The target is the bacterial Activator of Hsp90 ATPase homologue 1/2-like C-terminal domain-containing protein.

Target sequence: MSEVSDGNSTVSGLEILSTRTFDAPRERVFLAWTDPVHLARWWGPKGFRNTFQEFELRSGGAWRFVMHGPDGVDYRNHSVFLEITEPERIVFDHMSGPHFRVIATFDEAGATVGNTKLTYRMVFETAAACAQVKTFALKANEESFDRLAAELKQMAAG

Starting nanobody, numbered sequentially rather than by an antibody scheme: QGQLVESGGGLVQPGGSLRLSCADAGDDFEYYSFAWYRQAPGKERELVARILILGETKYADFVKGRFTISRDNAKSTLYLQMNSLKPEDTAMYYCARRARDEDGRPVDYWGQGTRVTVSA

Predicted complex (target, then binder):
Amino acid sequence: MSEVSDGNSTVSGLEILSTRTFDAPRERVFLAWTDPVHLARWWGPKGFRNTFQEFELRSGGAWRFVMHGPDGVDYRNHSVFLEITEPERIVFDHMSGPHFRVIATFDEAGATVGNTKLTYRMVFETAAACAQVKTFALKANEESFDRLAAELKQMAAG
Amino acid sequence: QGQLVESGGGLVQPGGSLRLSCADAGDDFEYYSFAWYRQAPGKERELVARILILGETKYADFVKGRFTISRDNAKSTLYLQMNSLKPEDTAMYYCARRARDEDGRPVDYWGQGTRVTVSA
Repeated sequence: MSEVSDGNSTVSGLEILSTRTFDAPRERVFLAWTDPVHLARWWGPKGFRNTFQEFELRSGGAWRFVMHGPDGVDYRNHSVFLEITEPERIVFDHMSGPHFRVIATFDEAGATVGNTKLTYRMVFETAAACAQVKTFALKANEESFDRLAAELKQMAAG
Repeated sequence: QGQLVESGGGLVQPGGSLRLSCADAGDDFEYYSFAWYRQAPGKERELVARILILGETKYADFVKGRFTISRDNAKSTLYLQMNSLKPEDTAMYYCARRARDEDGRPVDYWGQGTRVTVSA
């Protein structure tokens, strides 16, 4: 079976799967995903900035924010959290189209103490939606993970 | 920074079709929104179509239904498929990349344009 890979990413017909191992314990990675101050600093690829308007971290809670693109465009985002299981999993639906579900899981990286393997799944209802998003997301996810790595390093220093 | 190069213009009869292309030599094509503009002789430049980073499109009222804007992020290329062309579509067609200038302000960077002539 062949797979498409761009750095740590693989695409199937309905899913974009990205993985990354971080030099940080699951608790710190999970904090970076669940504290809106940290999340706003790293979310999105290079050149995008965030302004959070609503961040209710609970099942059914709304996450509303504006991504300020390098293209001078403000992208309004609305997601709804479905599951928050500290420190191992976060699930949310991206409601501002195209629609997809994100499943983020955080596992200890084998025998390495203090490392975390992130598995980031974007799950689509149709192959067409997946194909539309993948041409942006493959590079964008890797850059977002670079920003997460930098945030995790800063958190350790402070 | 990156350069935009339009192609695909030409002379076509009314009712005909053309496909315009815009190649972007710059980095990170997928992170920018793009547009096609046109300018007829003696007229002001006007928006034809716009496409955002995830593919959402907007068309000027005069071209809706006849033209289709699309992007191919893997090839860093923007397209405008123009069908059912009319003499009033005669113009220089420009692709534009929305970006921010050195001060962070929104700005459009323009290509050199490609001429479309629709004549009986």

All the structures and binding effects described here are predicted by computer, and none has been measured.

## Trial 1: Positions 31 and 98

What does p.Tyr31Phe + p.Arg98Gly do to the binder? Its Tyr31, in the CDR1 loop, sits among target residues Pro45, Phe48, Phe136, Lys139, Ala140 and Glu143, hydrogen bonding to Glu143 and the Ala140 backbone. Its Arg98, in CDR3, rests against target Asp71.

The modelled interaction gets much stronger, and this becomes the working design. Phe31 keeps the same neighbours without the hydrogen bonds, while Gly98 only grazes target Pro70 and Asp71. Removing arginine may relieve crowding near Asp71, though the trial cannot separate the two mutations.

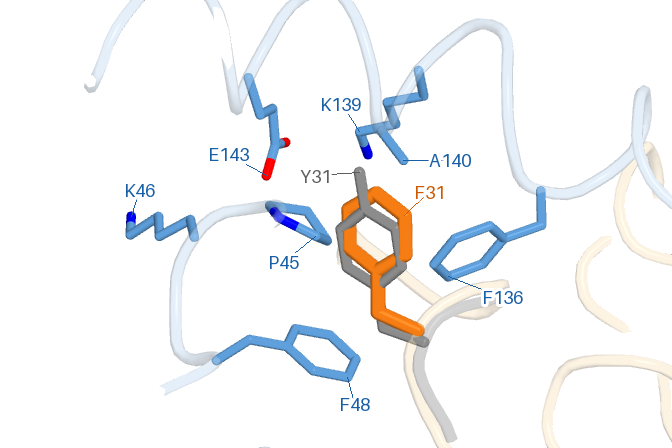
The p.Tyr31Phe site, with the old side chain gray, the new one orange and target residues including Phe48, Phe136 and Glu143 blue. Each close-up shows one of several predicted models, with close polar atoms joined by dashes; the description keeps to bonds found in a majority of the models.

## Trial 2: Three acidic residues

How does p.Glu30Ile + p.Glu102Arg + p.Asp108Leu fare? Binder Glu30, having lost its salt bridge to target Lys139 in trial 1, only skims Thr135, Phe136 and Lys139. The other two residues, in CDR3, make no lasting target contact.

It comes out ahead in the prediction, and all three mutations join the working design. Ile30 settles against target Thr135 and Phe136, while Arg102 and Leu108 still lack steady contacts. A hydrophobic side chain plausibly suits this helical surface better than a carboxylate, but the change in overall charge could also contribute.

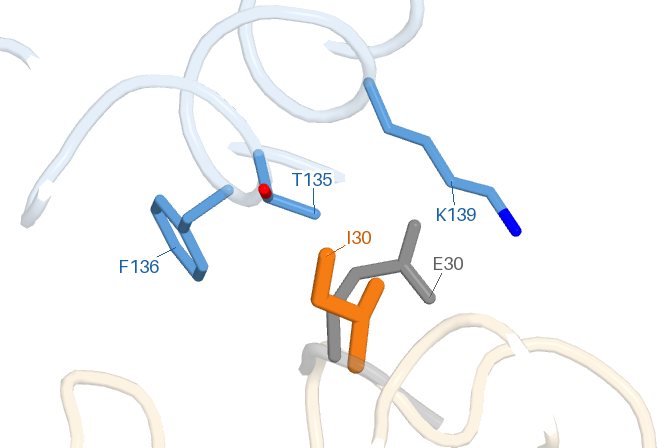
The p.Glu30Ile site beside target Thr135, Phe136 and Lys139.

## Trial 3: Positions 28, 33 and 99

Binder Asp28 forms a salt bridge with target Lys139, close to the like-charged Glu143. Binder Ser33 hydrogen bonds to target Asp71 through both side chain and backbone, and binder Ala99 bonds to it backbone to backbone. What follows from p.Asp28Lys + p.Ser33Tyr + p.Ala99Met?

The variant falls far behind in the prediction and is dropped. Lys28 pairs with target Glu143 and Met99 keeps its backbone bond, but Tyr33 lacks serine's side-chain bond, and binder Leu52 leaves target Val73 and Tyr75. A ring may be too large for serine's place.

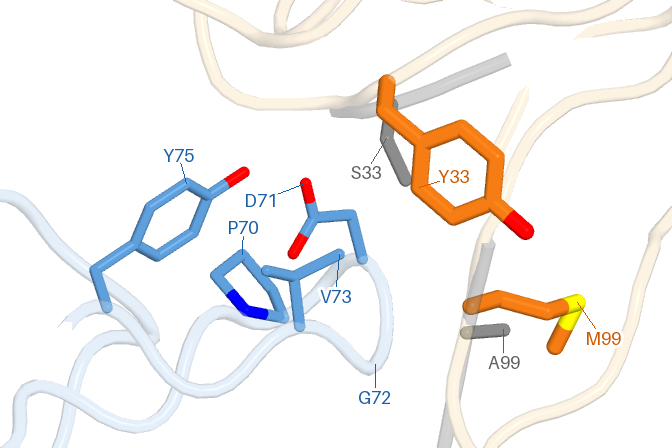
The p.Ser33Tyr + p.Ala99Met sites near target Asp71, Val73 and Tyr75.

## Trial 4: Positions 33, 53 and 99

What about p.Ser33Phe + p.Ile53Val + p.Ala99Ser? Binder Ser33 and Ala99 hold target Asp71, while Ile53, in CDR2, lies against the target's Phe48, Tyr75 and Phe136.

The modelled interaction gets much weaker, so the working design stays. No reliable placement of the binder emerges, leaving no contacts to interpret. Bulk at position 33 is a suspect shared with trial 3.

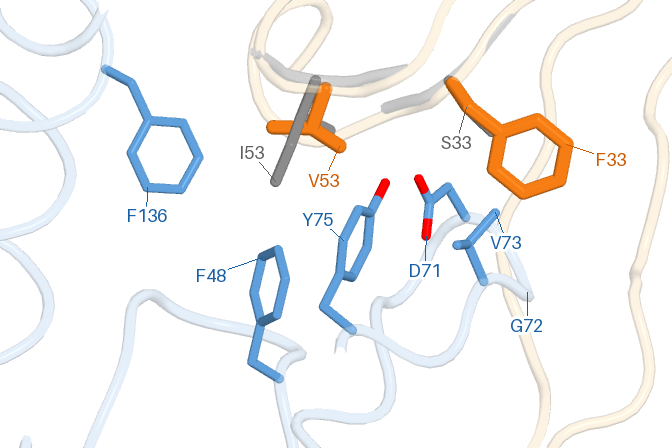
The p.Ile53Val + p.Ser33Phe sites, laid onto the earlier design's pose, with target Phe48, Asp71, Tyr75 and Phe136.

## Trial 5: Tyrosine and leucine

Binder Phe31 occupies the pocket around target Phe48 and Phe136, and Gly98 brushes the target's Pro70, Asp71 and Gly72. Where does p.Phe31Tyr + p.Gly98Leu lead?

It lands far behind in the prediction and is set aside. Tyr31 regains its original hydrogen bonds and Leu98 presses on target Asp71, but binder Ser33 loses its backbone bond to that aspartate. A side chain at 98 may disturb how the target loop sits.

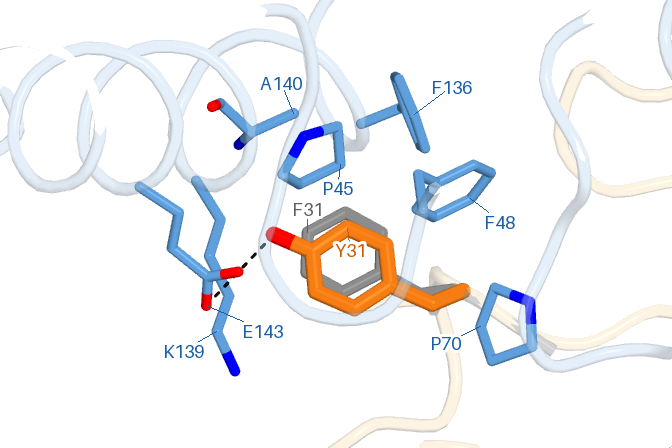
The p.Phe31Tyr site among target Phe48, Phe136, Ala140 and Glu143.

## Trial 6: Positions 32, 52 and 108

What happens with p.Tyr32Ser + p.Leu52Asp + p.Leu108Ile? In the binder, Tyr32 covers target Pro70 and Asp71, Leu52 meets target Val73 and Tyr75, and Leu108 has no steady partner.

The modelled interaction gets weaker, and the mutations are not kept. Ser32 scarcely reaches target Asp71, and Asp52 retains only Tyr75. Binder Ile53 gains contacts with target Asp71 and Tyr75, but it and Phe31 lose target Phe136, and Ser33 loses its backbone bond. Shrinking the ring or putting charge on a hydrophobic patch could each be responsible.

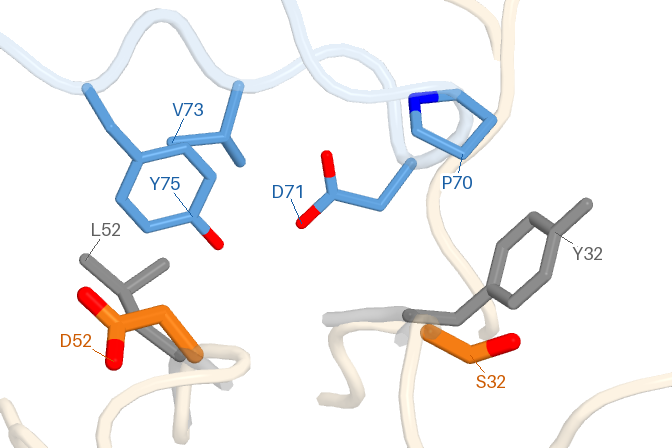
The p.Leu52Asp + p.Tyr32Ser sites with target Pro70, Asp71, Val73 and Tyr75.

## Trial 7: Moving a ring

Binder Tyr32 leans on target Pro70 and Asp71, which Gly98 hardly reaches. What if p.Tyr32Asn + p.Gly98Phe removes a ring from one position and adds one at the other?

The working design stays far ahead in the prediction. Asn32 makes only glancing contact, while Phe98 meets target Asp71 and Val73. The binder loses the Ser33 backbone bond and Pro106's contact with target Gly72. As in trial 5, filling position 98 may displace the loop, and the missing ring at 32 may add to the cost.

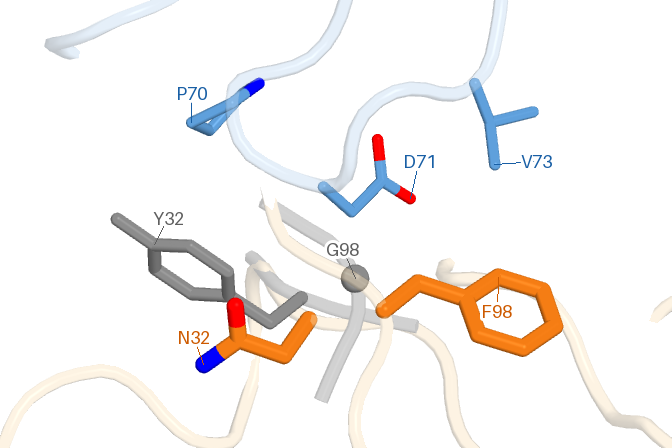
The p.Gly98Phe + p.Tyr32Asn sites beside target Pro70, Asp71 and Val73.

## Trial 8: Positions 31 and 100

How does the interface take p.Phe31Trp + p.Arg100Leu? Binder Phe31 fills its pocket, while Arg100 touches target Gly72, hydrogen bonds to the Gly69 backbone and forms a salt bridge with Asp74.

The modelled interaction weakens sharply, and the pair is discarded. Trp31 keeps the pocket contacts and bonds to target Glu143, whereas Leu100 touches target Pro70 and Gly72 without arginine's polar links. Binder Ser33 loses its backbone bond, and Leu52 and Ile53 lose target Tyr75 and Phe136 respectively. An oversized ring, the lost charge or both may be to blame.

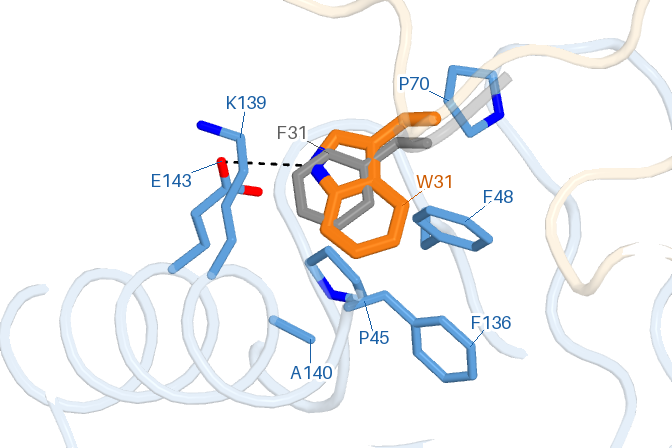
The p.Phe31Trp site among target Pro45, Phe48, Phe136 and Glu143.

## Trial 9: Positions 53 and 106

Binder Ile53 faces the target aromatics Phe48, Tyr75 and Phe136, and Pro106, in CDR3, touches target Gly72. What does p.Ile53Phe + p.Pro106Gln bring?

This variant comes out behind in the prediction and is not retained. Both new residues keep the old partners, and the binder gains contacts with target Tyr75 while its Phe31 loses Phe136. The contacts do not clearly explain the result, though losing proline's rigidity might matter.

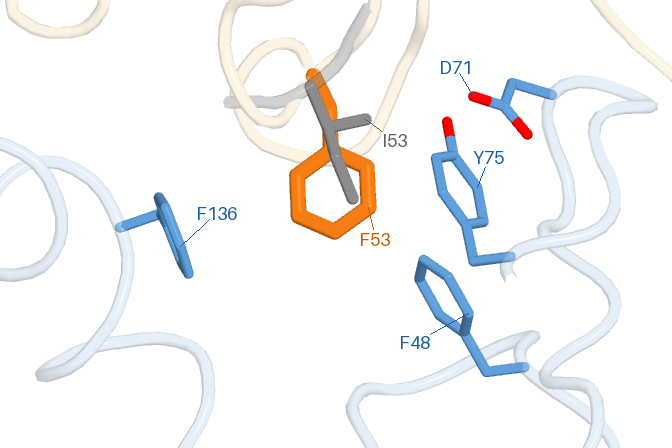
The p.Ile53Phe site facing target Phe48, Tyr75 and Phe136.

## Trial 10: Positions 30, 32 and 99

What should we expect from p.Ile30Val + p.Tyr32Phe + p.Ala99Ile? On the binder, Ile30 contacts target Thr135 and Phe136, Tyr32 covers target Pro70 and Asp71, and Ala99 bonds to the Asp71 backbone.

The prediction is about level, so the working design stands. Val30 contacts target Phe136 and Lys139, while Phe32 and Ile99 preserve their predecessors' interactions. This suggests that the hydroxyl at 32 is dispensable, and that position 99 works mainly through its backbone.

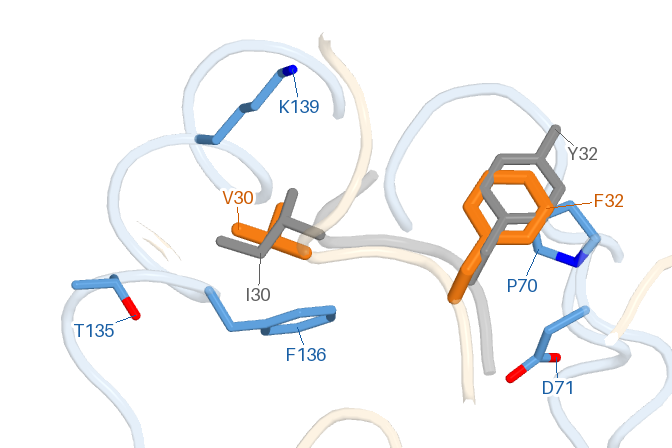
The p.Ile30Val + p.Tyr32Phe sites with target Pro70, Asp71, Thr135, Phe136 and Lys139.

## Trial 11: Neighbouring aromatics

Binder Phe31 spans its pocket, and Tyr32 lies over target Pro70 and Asp71. What comes of replacing both rings through p.Phe31Leu + p.Tyr32Thr?

A weaker modelled interaction results, and neither mutation is carried forward. Leu31 reaches only target Pro45, Phe136 and Lys139, Thr32 just brushes Asp71, and binder Ile53 loses target Phe48. The smaller side chains probably cover these surfaces less completely.

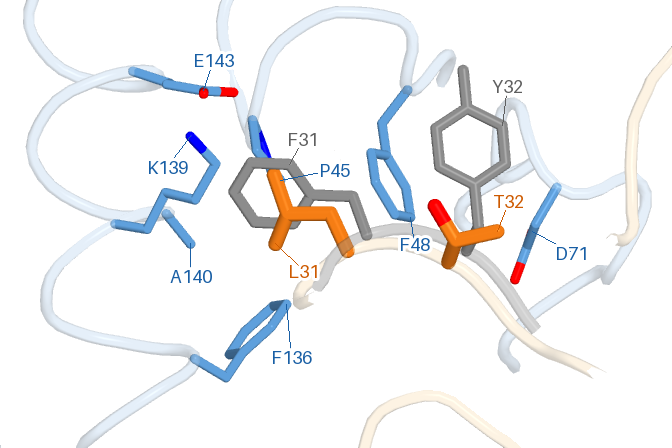
The p.Phe31Leu + p.Tyr32Thr sites near target Pro45, Phe48, Asp71 and Phe136.

## Trial 12: Positions 32, 53 and 54

How does p.Tyr32Phe + p.Ile53Tyr + p.Leu54Gln compare? Binder Tyr32 rests on target Pro70 and Asp71, Ile53 meets the target's aromatic cluster, and Leu54 touches that cluster's Phe136.

The modelled interaction is essentially unchanged, and so the working design remains. Phe32 and Tyr53 keep the same partners, and Gln54 adds target Tyr75 and a backbone hydrogen bond to Gln132, although binder Phe31 loses Phe136. A ring at 53 can evidently be accommodated, which cautions against blaming trial 9 on size alone.

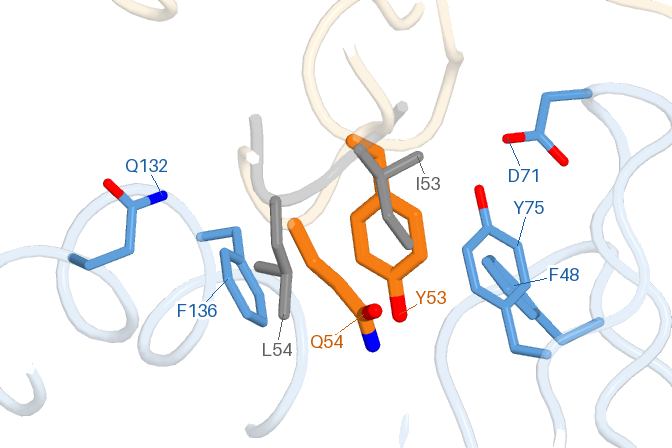
The p.Ile53Tyr + p.Leu54Gln sites with target Phe48, Tyr75, Gln132 and Phe136.

## Trial 13: Positions 28 and 31

Binder Asp28 pairs with target Lys139 near Glu143, and binder Phe31 touches both at the pocket. What is the effect of p.Asp28Ala + p.Phe31Tyr?

The two designs roughly tie in the prediction, and the working design is kept. Ala28 has no lasting contact, while Tyr31 again bonds to target Ala140 and Glu143. Unless the effects cancel, both changes are tolerated, which points to position 98 as the likelier driver in trials 1 and 5.

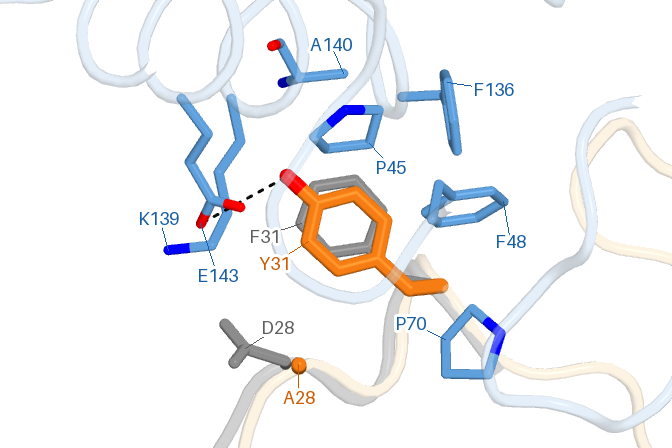
The p.Phe31Tyr + p.Asp28Ala sites beside target Lys139, Ala140 and Glu143.

## Trial 14: Positions 31, 32 and 54

And what of p.Phe31Tyr + p.Tyr32Ser + p.Leu54Trp? Beforehand, binder Phe31 sits in the pocket, Tyr32 on target Pro70 and Asp71, and Leu54 on target Phe136.

This combination trails by a large margin in the prediction and is left out. Tyr31 makes its familiar hydrogen bonds, and Trp54 trades target Phe136 for Tyr75 and a backbone bond to Gln132. Ser32 nearly loses touch with target Asp71, and binder Ser33's backbone bond disappears. Every variant without a ring at 32 has fallen behind, suggesting that it supports the loop contact, though none changes that position alone.

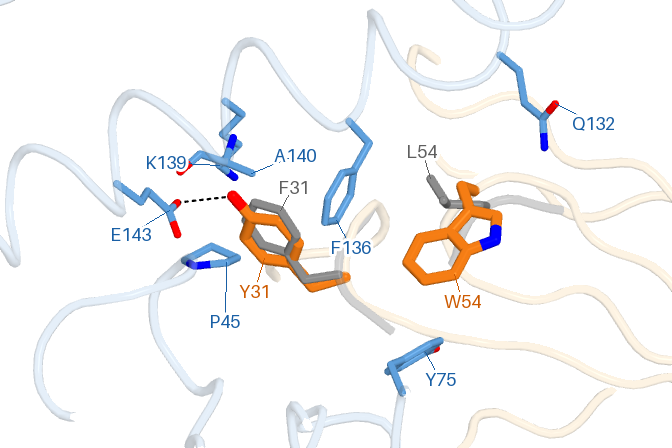
The p.Phe31Tyr + p.Leu54Trp sites with target Tyr75, Gln132, Phe136 and Glu143.

## Trial 15: Positions 33, 54 and 98

Binder Ser33 bonds to target Asp71, Gly98 skims the same loop, and Leu54 contacts target Phe136. Where does p.Ser33Phe + p.Leu54Ile + p.Gly98His come out?

It comes out far behind in the prediction and is not adopted. The modelled complex is too uncertain for its contacts to be read. Crowding around target Asp71 would fit the earlier results with larger residues at 33 and 98.

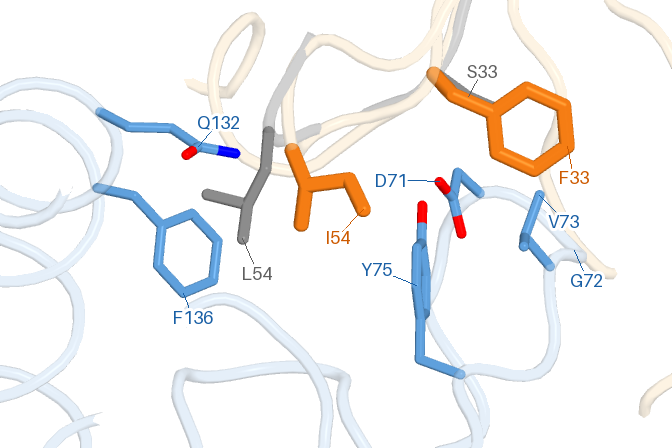
The p.Ser33Phe + p.Leu54Ile sites, laid onto the earlier design's pose, with target Asp71, Tyr75 and Phe136.

## What the predictions favor

The best design is that of trial 2, far ahead of the start in the prediction and with a confidently modelled interface. It carries p.Glu30Ile + p.Tyr31Phe + p.Arg98Gly + p.Glu102Arg + p.Asp108Leu.

Final sequence: QGQLVESGGGLVQPGGSLRLSCADAGDDFIFYSFAWYRQAPGKERELVARILILGETKYADFVKGRFTISRDNAKSTLYLQMNSLKPEDTAMYYCARGARDRDGRPVLYWGQGTRVTVSA

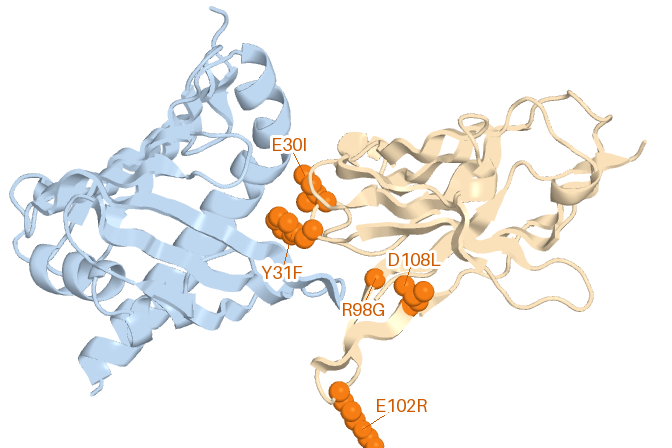
The whole final complex, with the target pale blue, the binder pale orange and side chains that differ from the start as orange spheres.

Because mutations always came in groups, each preference is an inference. Around the target's Asp71 loop, the predictions favor a binder with a small hydrogen-bonding serine at 33, glycine at 98, and tyrosine or phenylalanine at 32. The backbone at 99 supports this contact, and arginine at 100 reaches target Asp74.

Around target Phe48 and Phe136, they favor phenylalanine or tyrosine at binder position 31 and a branched hydrophobic residue at 30, with leucine at 52 and isoleucine or possibly tyrosine at 53 covering target Tyr75. Positions 28 and 54 appear to allow some variation. The predictions argue most consistently against bulk at 33 or 98 and small polar residues at 32, and more tentatively against leucine or tryptophan at 31, aspartate at 52, and replacing the binder's Arg100 or Pro106.